# Designing an antibody against a DUF3240 protein

The surface this antibody covers is a short stretch of helix and the loop that follows it, on a DUF3240 domain-containing protein from Pseudomonadota. The helix displays an isoleucine and a leucine among acidic aspartates. The loop adds a glutamate, neighbouring prolines and a glycine.

Target sequence: MDRDLCKLTLVYPVATEDRIIDFLLDEEPPLPGFVSWRAEGHGGSFEGCSAREKVRGRIERGMLVMVLGRARLETLLADLRNKCAIPHLAYWIEPVERFGTYA

Starting antibody Fv: VH: EVQLVQSGAEVKKPGESLRISCKGSGYIFTINIESWVRQMPGKGLEWMGRINPSTSKQNYSPSFQGHVTLSADKSISTAYLQWSSLKASDTAIYYCARQGFFLQGAFASWGQGTLVTVSS VL: DIQMTQSPSSLSASVGDRVTITCRASQSIGDYFNWYQQKPGKAPKLLIYAADKLASGVPSRFSGRLSGTDFTLTISSLQPEDFATYYCQQTVKRPYTFGQGTKVEIK

A model of the two together, with the target as the first chain:
């Protein structure tokens, strides 16, 4: 029973999206589903940006969210740190009151 | 609607090569994992391996490592199982299956199976 | 490798009977556990995922249960279309292993 649901949000350079998705799909045990999209970042450092991003002053970021239990989340975060070395990967965690799906 | 359609039955001799196919529809091919399962005549199910169609990364069961090759062509939503040199012991039905991303890796959808017969 | 030991290997039952099939994992797998039904000449079909969740379109007479490393599939009132072989499977880690199967025959 997952009594401690969390929402994990990842933010990463768009160029690293294939590596992150491949890593997530390769995880053991399997992760629940996730959704991703593209966003523009504003402010902050331009380190890790493409030359095009530095010229335009707009940083393209991938965004990805997943709802999972805290225990699995902690193992995933450890795996991300140890096995998926993505520079400038950011994340945050939010509690989830309830998660469900309709058939 | 999710469908996995496999190529037709094959009759081969030991030592011959073979590639069988599994074409998926009704889902986003590149964000799903395709697994292959062998069922020898009168026997149970054996997982052979899987492929990530987006990156072509494979994971094989130790029993099949080095004997088969998995590949995918994402432009036509098709996964392949290939032998470079068939053995008589490869006689079996081969299934492809889509691992359900929201189902904790359960094999949610299955192809109809491809019978491969290898005999002299 | 995680071994999945399924029992019984076969059983015969009458329409309306309550049927229980068990599967035991050789180590802890949580609820990364699935049941499949395979009718003669057909591909397997997912019945139960996450140990106790019914797959889409599966009748409510099927249910799954887990206790530690012991998993059960129950058919509360056996129907003629339930004649099949049932397989358990773990998906906690590769290689994804199946039980040997349980053949359910209708008397």
């Amino acid at each position: 029973m997952d009594r401690d649901l969390c929402k994990l949000t990842l933010v990463y350079p768009v160029a690293t999206e294939d590596r992150i998705i491949d890593f997530l799909l390769d995880e053991e045990p399997p992760l629940p589903g996730f959704v991703s999209w593209r966003a523009e970042g504003h402010g902050g450092s331009f380190e890790g940006c493409s030359a095009r991003e530095k010229v335009r002053g707009r940083i393209e970021r991938g965004m990805l969210v997943m709802v999972l239990g805290r225990a699995r989340l902690e193992t995933l975060l450890a795996d991300l740190r140890n096995k998926c070395a993505i520079p400038h990967l950011a994340y945050w965690i939010e509690p989830v009151e309830r998660f469900g799906t309709y058939a | 609607e999710v469908q996995l359609v496999q190529s037709g039955a094959e009759v081969k001799k030991p030592g011959e090569s073979l590639r069988i196919s599994c074409k998926g529809s009704g889902y986003i091919f590149t964000i799903n994992i395709e697994s292959w399962v062998r069922q020898m005549p009168g026997k149970g199910l054996e997982w052979m391996g899987r492929i990530n169609p987006s990156t072509s990364k494979q994971n094989y069961s130790p029993s099949f490592q080095g004997h088969v090759t998995l590949s995918a062509d994402k432009s036509i939503s098709t996964a392949y199982l290939q032998w470079s040199s068939l053995k008589a012991s490869d006689t079996a039905i081969y299934y492809c299956a889509r691992q359900g991303f929201f189902l904790q890796g359960a094999f949610a959808s299955w192809g109809q199976g491809t019978l491969v017969t290898v005999s002299s | 490798d995680i071994q999945m030991t399924q029992s019984p290997s076969s059983l015969s039952a009458s329409v309306g009977d309550r049927v229980t099939i068990t599967c035991r994992a050789s180590q802890s797998i949580g609820d990364y556990f699935n049941w499949y039904q395979q009718k003669p000449g057909k591909a397997p079909k997912l019945l139960i995922y996450a140990a106790d969740k019914l797959a889409s379109g599966v009748p409510s007479r099927f249910s799954g249960r887990l206790s530690g490393t012991d998993f059960t599939l129950t058919i509360s009132s056996l129907q003629p279309e339930d004649f099949a072989t049932y397989y358990c499977q773990q998906t906690v880690k590769r290689p994804y292993t199946f039980g040997q199967g349980t053949k359910v025959e209708i008397k």

Residues are numbered sequentially along each chain. Antibody residues are marked VH or VL, and unmarked residues belong to the target. All structures and binding outcomes here are computed predictions, with no experiment behind them.

At the start, the second VH binding loop faces the helix, the third reaches Gly33 and Phe34, and VL covers Glu28 through Pro30. Each candidate is made from, and compared with, the best design so far: the current lead.

1. What happens with VH I33T + VL Y32S? VH Ile33 rests against Leu25, and VL Tyr32 lies on Pro29 and Pro30. The candidate is predicted to bind far worse and is dropped. The model cannot place it reliably, so there are no new contacts to inspect. Both edits remove nonpolar surface, a plausible cause, but neither can be blamed alone.

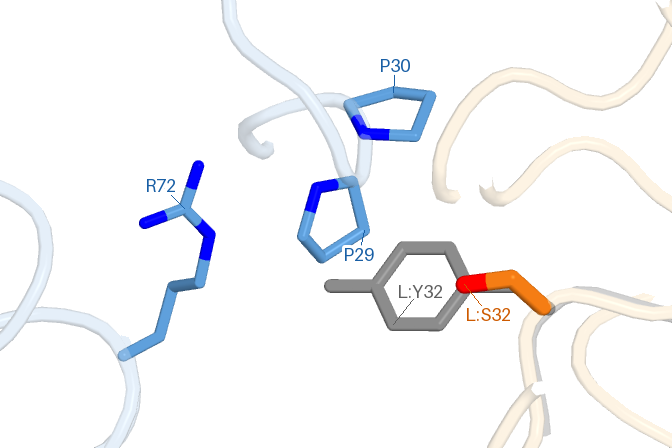
VL Y32S near Pro29, Pro30 and Arg72, with the old side chain gray, the new one orange and target residues blue. The close-ups each come from a single predicted structure, whose polar contacts are dashed; the text follows the consensus of the predictions, so the two can differ.

2. How does VH T55I fare? VH Thr55 touches Asp22 and hydrogen-bonds to it. Predicted binding is about the same, so the lead stands. Isoleucine keeps the contact without the hydrogen bond, while VH Lys57 gains a salt bridge to Asp22 that may compensate.

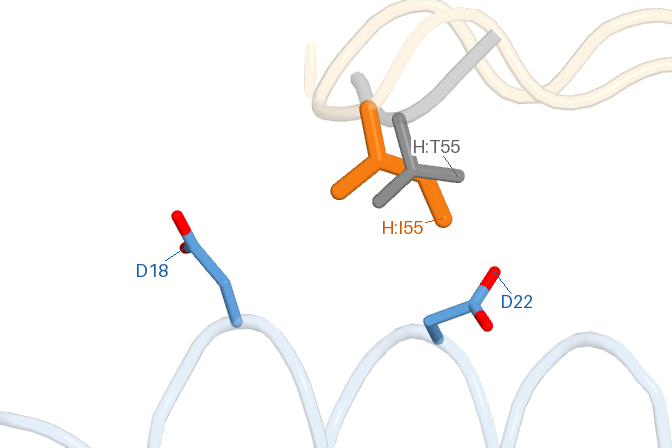
VH T55I with Asp18 and Asp22.

3. What does VH I33S + VH N59Q do? VH Ile33 contacts Leu25, while VH Asn59 only grazes Asp26. By the model, the candidate is about as likely to bind as the current lead, and it is not kept. Serine hardly reaches Leu25, glutamine hydrogen-bonds to Asp26, and VH Phe102 picks up Pro32. The gains and the loss may cancel.

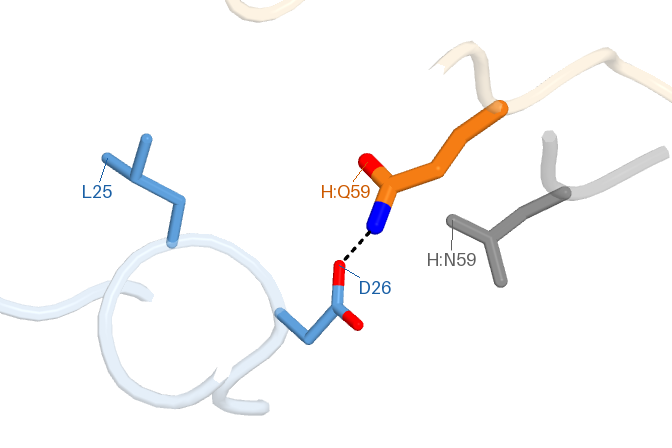
VH N59Q with Leu25 and Asp26.

4. What comes of VL V92Y? VL Val92 sits against Pro29. This candidate is predicted to bind better and becomes the current lead. Tyrosine meets the same proline, so the gain probably lies in the quality of the contact: a flat aromatic face is a good partner for a proline ring.

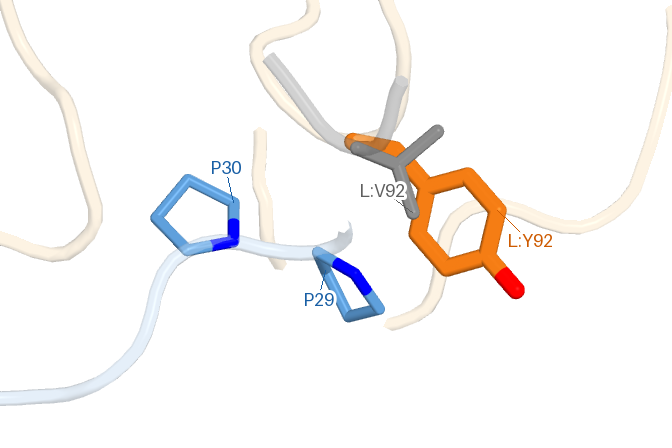
VL V92Y with Pro29 and Pro30.

5. How about VH N59D + VL Y32T? VH Asn59 lies just within reach of Asp26, and VL Tyr32 covers Pro29 and Pro30. The model rates the pair less likely to bind, leaving the lead unchanged. The new aspartate puts a negative charge beside Asp26, and threonine reaches only Pro30. Charge repulsion and lost proline contact could each contribute.

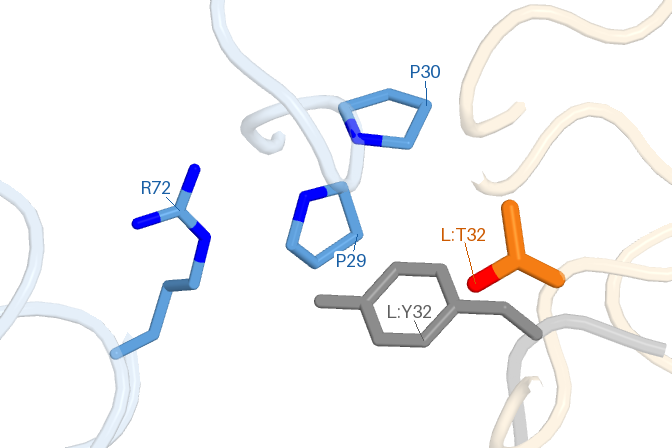
VL Y32T with Pro29, Pro30 and Arg72.

6. What is the effect of VH F102I? The ring of VH Phe102 lies over Gly33. Predicted binding hardly moves, and phenylalanine stays. Isoleucine has no consistent contact with the target, which suggests that the ring contributes little there.

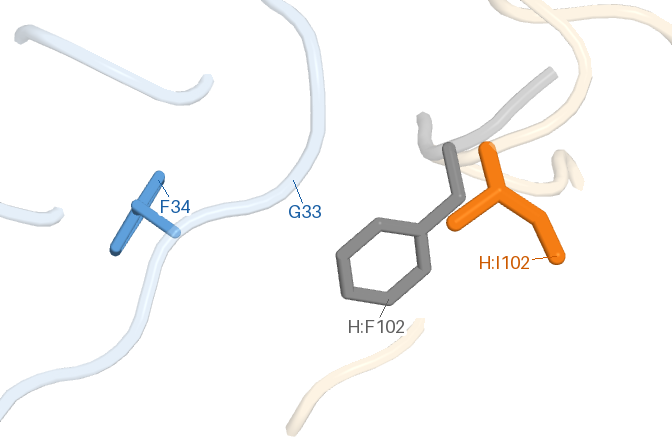
VH F102I with Gly33 and Phe34.

7. Where does VH F101Y + VL R94P land? In the current lead, VH Phe101 just brushes Gly33. VL Arg94 forms salt bridges with Asp26 and Glu28, and also rests against Glu28 and hydrogen-bonds to it through its own backbone. The candidate is far less likely to bind, by the model, and is discarded. No reliable bound structure emerges. Proline lacks both a positive charge and a backbone NH, making it a reasonable suspect, though the tyrosine may also matter.

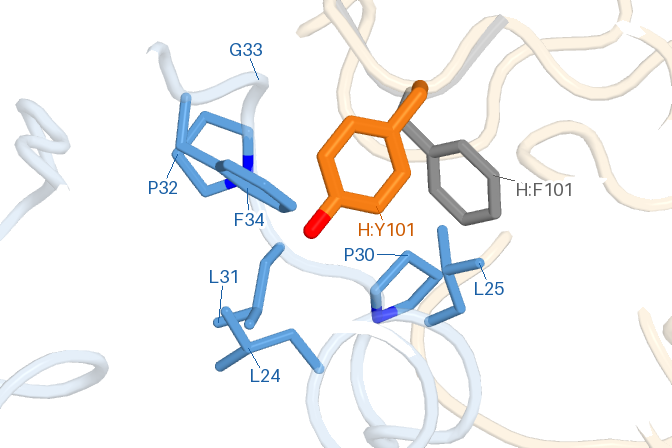
VH F101Y with Leu24, Leu25 and the stretch from Pro30 to Phe34.

8. What follows from VH I33L + VH N52Y? VH Ile33 touches Leu25, and VH Asn52 hydrogen-bonds to Asp22. The model predicts better binding, and both edits enter the current lead. Tyrosine now lies across Ile21 and Leu25, while the new leucine has no lasting target contact. Asp26 gains a hydrogen bond from VH Asn59 and loses its salt bridge with VH Arg50. Covering the helix's hydrophobic patch is a likely benefit, although the two edits are not tested apart.

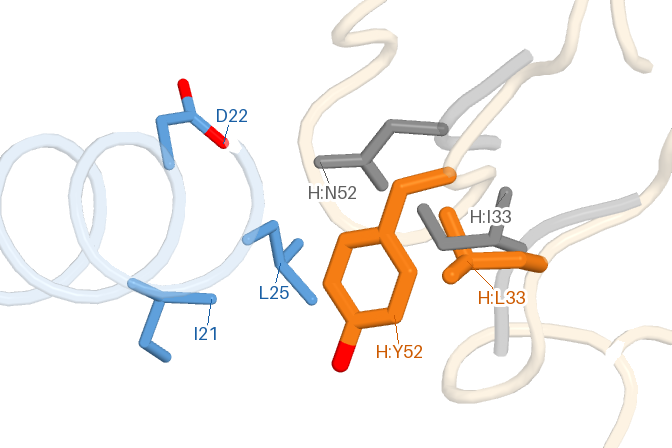
VH N52Y + VH I33L with Ile21, Asp22 and Leu25.

9. What does VH S54K change? VH Ser54 has no regular partner on the target. The candidate is predicted to bind about as well as the current lead and is set aside. Lysine forms salt bridges with Glu17 and Asp18 and touches Ile21, while VL Arg94 loses its bridge to Asp26. That trade may be even, and exposed salt bridges often add little because water already stabilizes the charges.

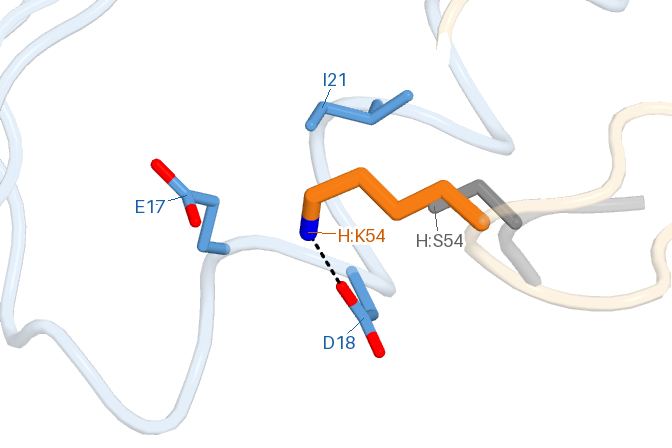
VH S54K with Glu17, Asp18 and Ile21.

10. How does VH F102N compare? VH Phe102 still contacts Gly33. By the model, binding is about equally likely, so the lead holds. Asparagine makes no stable target contact, again suggesting that this position carries little of the interface.

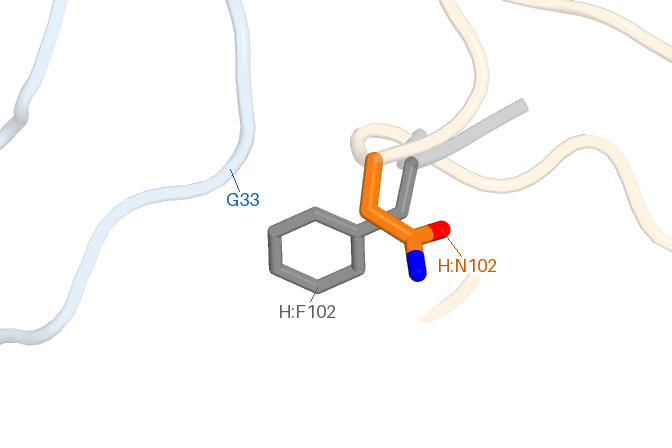
VH F102N with Gly33.

11. And what of VH F102W? This edit replaces the same phenylalanine over Gly33 with a larger ring system. The prediction is essentially unchanged, and the edit is not kept. Tryptophan retains the Gly33 contact, while VL Arg94 loses its salt bridge to Asp26. The extra surface apparently finds little to do.

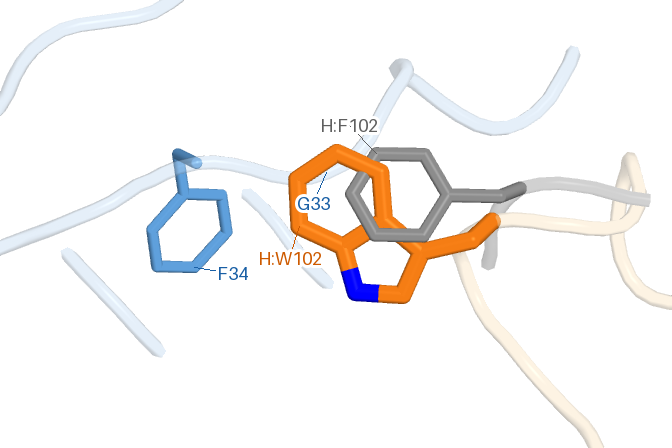
VH F102W with Gly33 and Phe34.

12. What happens with VH Y52L + VL Y32I? VH Tyr52 covers Ile21 and Leu25, while VL Tyr32 covers Pro29 and Pro30 and hydrogen-bonds to the Pro30 backbone. Predicted binding is far worse, so both tyrosines stay. Leucine keeps Leu25 but misses Ile21, isoleucine keeps the prolines but loses the hydrogen bond, and VH Phe101 gains contact with Phe34. Hydrophobicity alone seems unable to replace tyrosine at one or both sites.

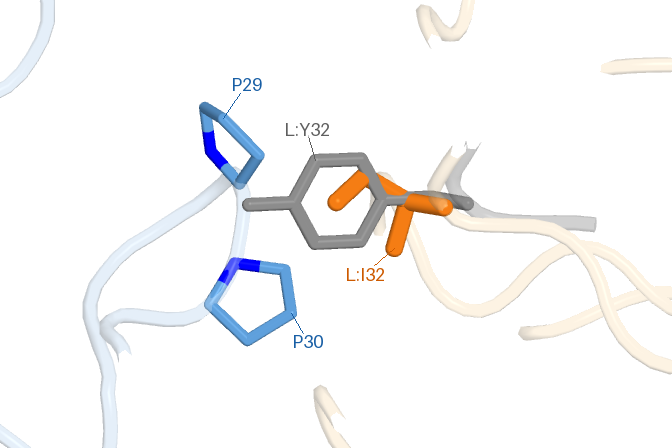
VL Y32I with Pro29 and Pro30.

13. What does VL R94G do? VL Arg94 lies against Asp26 and Glu28, with salt bridges and backbone-involving hydrogen bonds to both. The candidate is less likely to bind, by the model, and arginine is retained. Glycine preserves only the hydrogen bond from its backbone to Glu28. Since this edit comes alone, it points to a real role for the arginine side chain in the model, probably in pairing with this acidic patch.

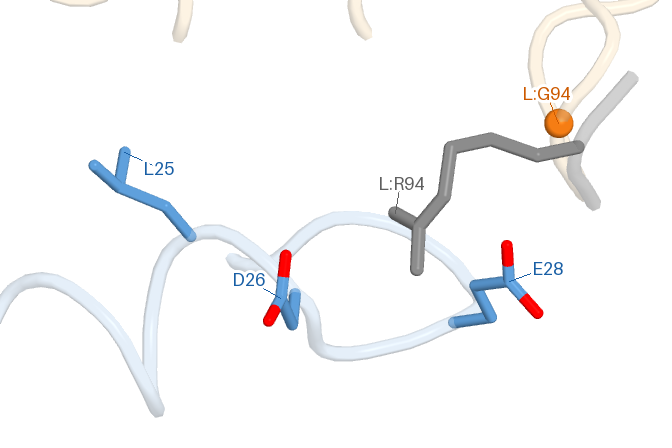
VL R94G with Leu25, Asp26 and Glu28.

14. How does VL Y92F turn out? VL Tyr92 rests on Pro29, and the edit removes just its hydroxyl. The two versions are predicted to bind about equally, so tyrosine remains. Phenylalanine makes the same contact, supporting the idea that the ring explains the advantage over valine.

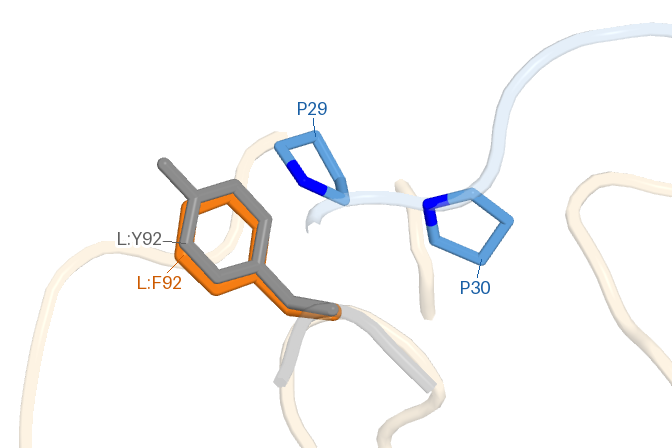
VL Y92F with Pro29 and Pro30.

15. What comes of VH T30A + VH K57H? VH Thr30 makes no consistent target contact, while VH Lys57 touches Asp22 and forms a salt bridge with Asp26. By the model, this candidate is more likely to bind, and it becomes the current lead. Alanine likewise finds no partner. Histidine fits against Asp22 and Asp26 and hydrogen-bonds to the latter, while VL Arg94 gives up its Asp26 salt bridge. The histidine's fit is a plausible explanation, but an indirect effect of alanine cannot be excluded.

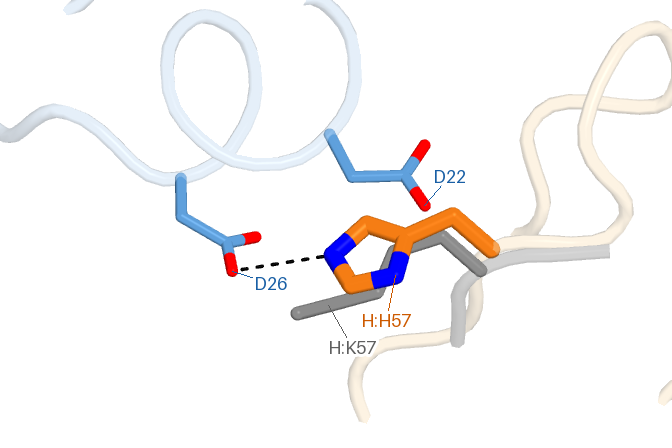
VH K57H with Asp22 and Asp26.

16. What is the effect of VH F102W + VL D31N? VH Phe102 sits on Gly33, and VL Asp31 has no regular target partner. Predicted binding stays level, and neither edit is adopted. Tryptophan spreads across Pro32, Gly33 and Phe99, while asparagine remains unengaged. The contacts do not explain why this wider footprint brings no gain.

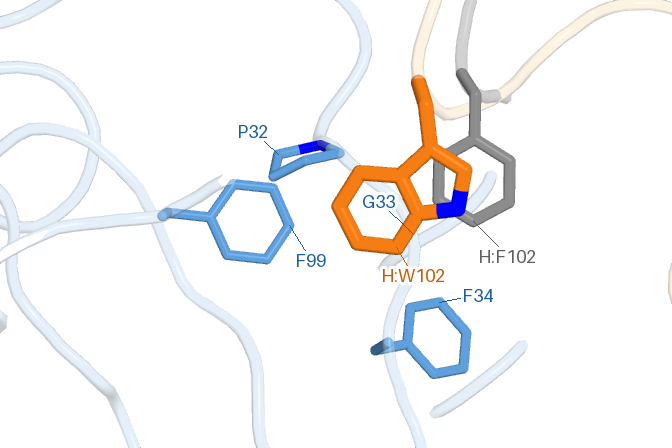
VH F102W with Pro32, Gly33, Phe34 and Phe99.

The best design overall is candidate 15, which carries VH T30A + I33L + N52Y + K57H and VL V92Y. It is predicted to bind far better than the starting antibody, though confidence in its modelled interface is only moderate.

Final antibody Fv: VH: EVQLVQSGAEVKKPGESLRISCKGSGYIFAINLESWVRQMPGKGLEWMGRIYPSTSHQNYSPSFQGHVTLSADKSISTAYLQWSSLKASDTAIYYCARQGFFLQGAFASWGQGTLVTVSS VL: DIQMTQSPSSLSASVGDRVTITCRASQSIGDYFNWYQQKPGKAPKLLIYAADKLASGVPSRFSGRLSGTDFTLTISSLQPEDFATYYCQQTYKRPYTFGQGTKVEIK

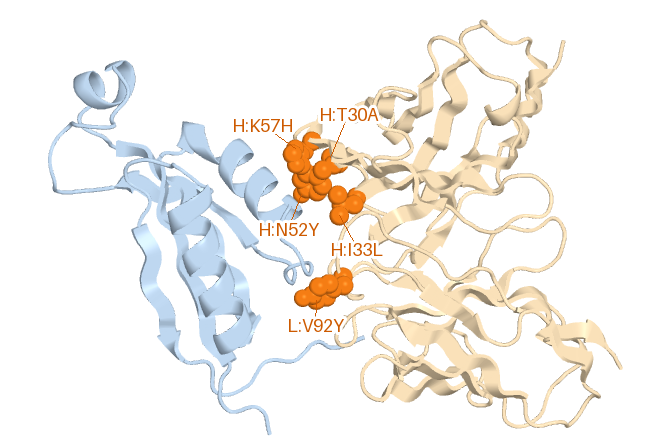
The whole final complex, with the target pale blue, the antibody pale orange and side chains that differ from the start as orange spheres.

What does this target want from a binder? Along the helix, the predictions favor a broad ring over Ile21 and Leu25, supplied by VH Tyr52, with VH Phe101 also reaching Leu25 and Gly33. Hydrogen-bond donors surround this patch: VH Thr55 for Asp22, VH His57 and VH Asn59 for Asp26, and VH Arg50 for the Leu25 backbone.

Along the loop, they favor aromatic rings against the prolines. Tyrosine or phenylalanine serves at VL position 92. Tyrosine looks preferable at VL position 32, where every replacement fares worse, though always alongside another edit. VL position 94 suits a long, positive arginine that engages Glu28 and the Asp26 backbone, with VL Lys93 beside it.

The predictions argue against removing that arginine or shrinking the rings at VH 52, VL 32 and VL 92, and more tentatively against placing an acid next to Asp26. Extra salt bridges from VH position 54 and changes of size at VH position 102 bring no predicted gain, so added contacts alone are a poor reason to keep an edit.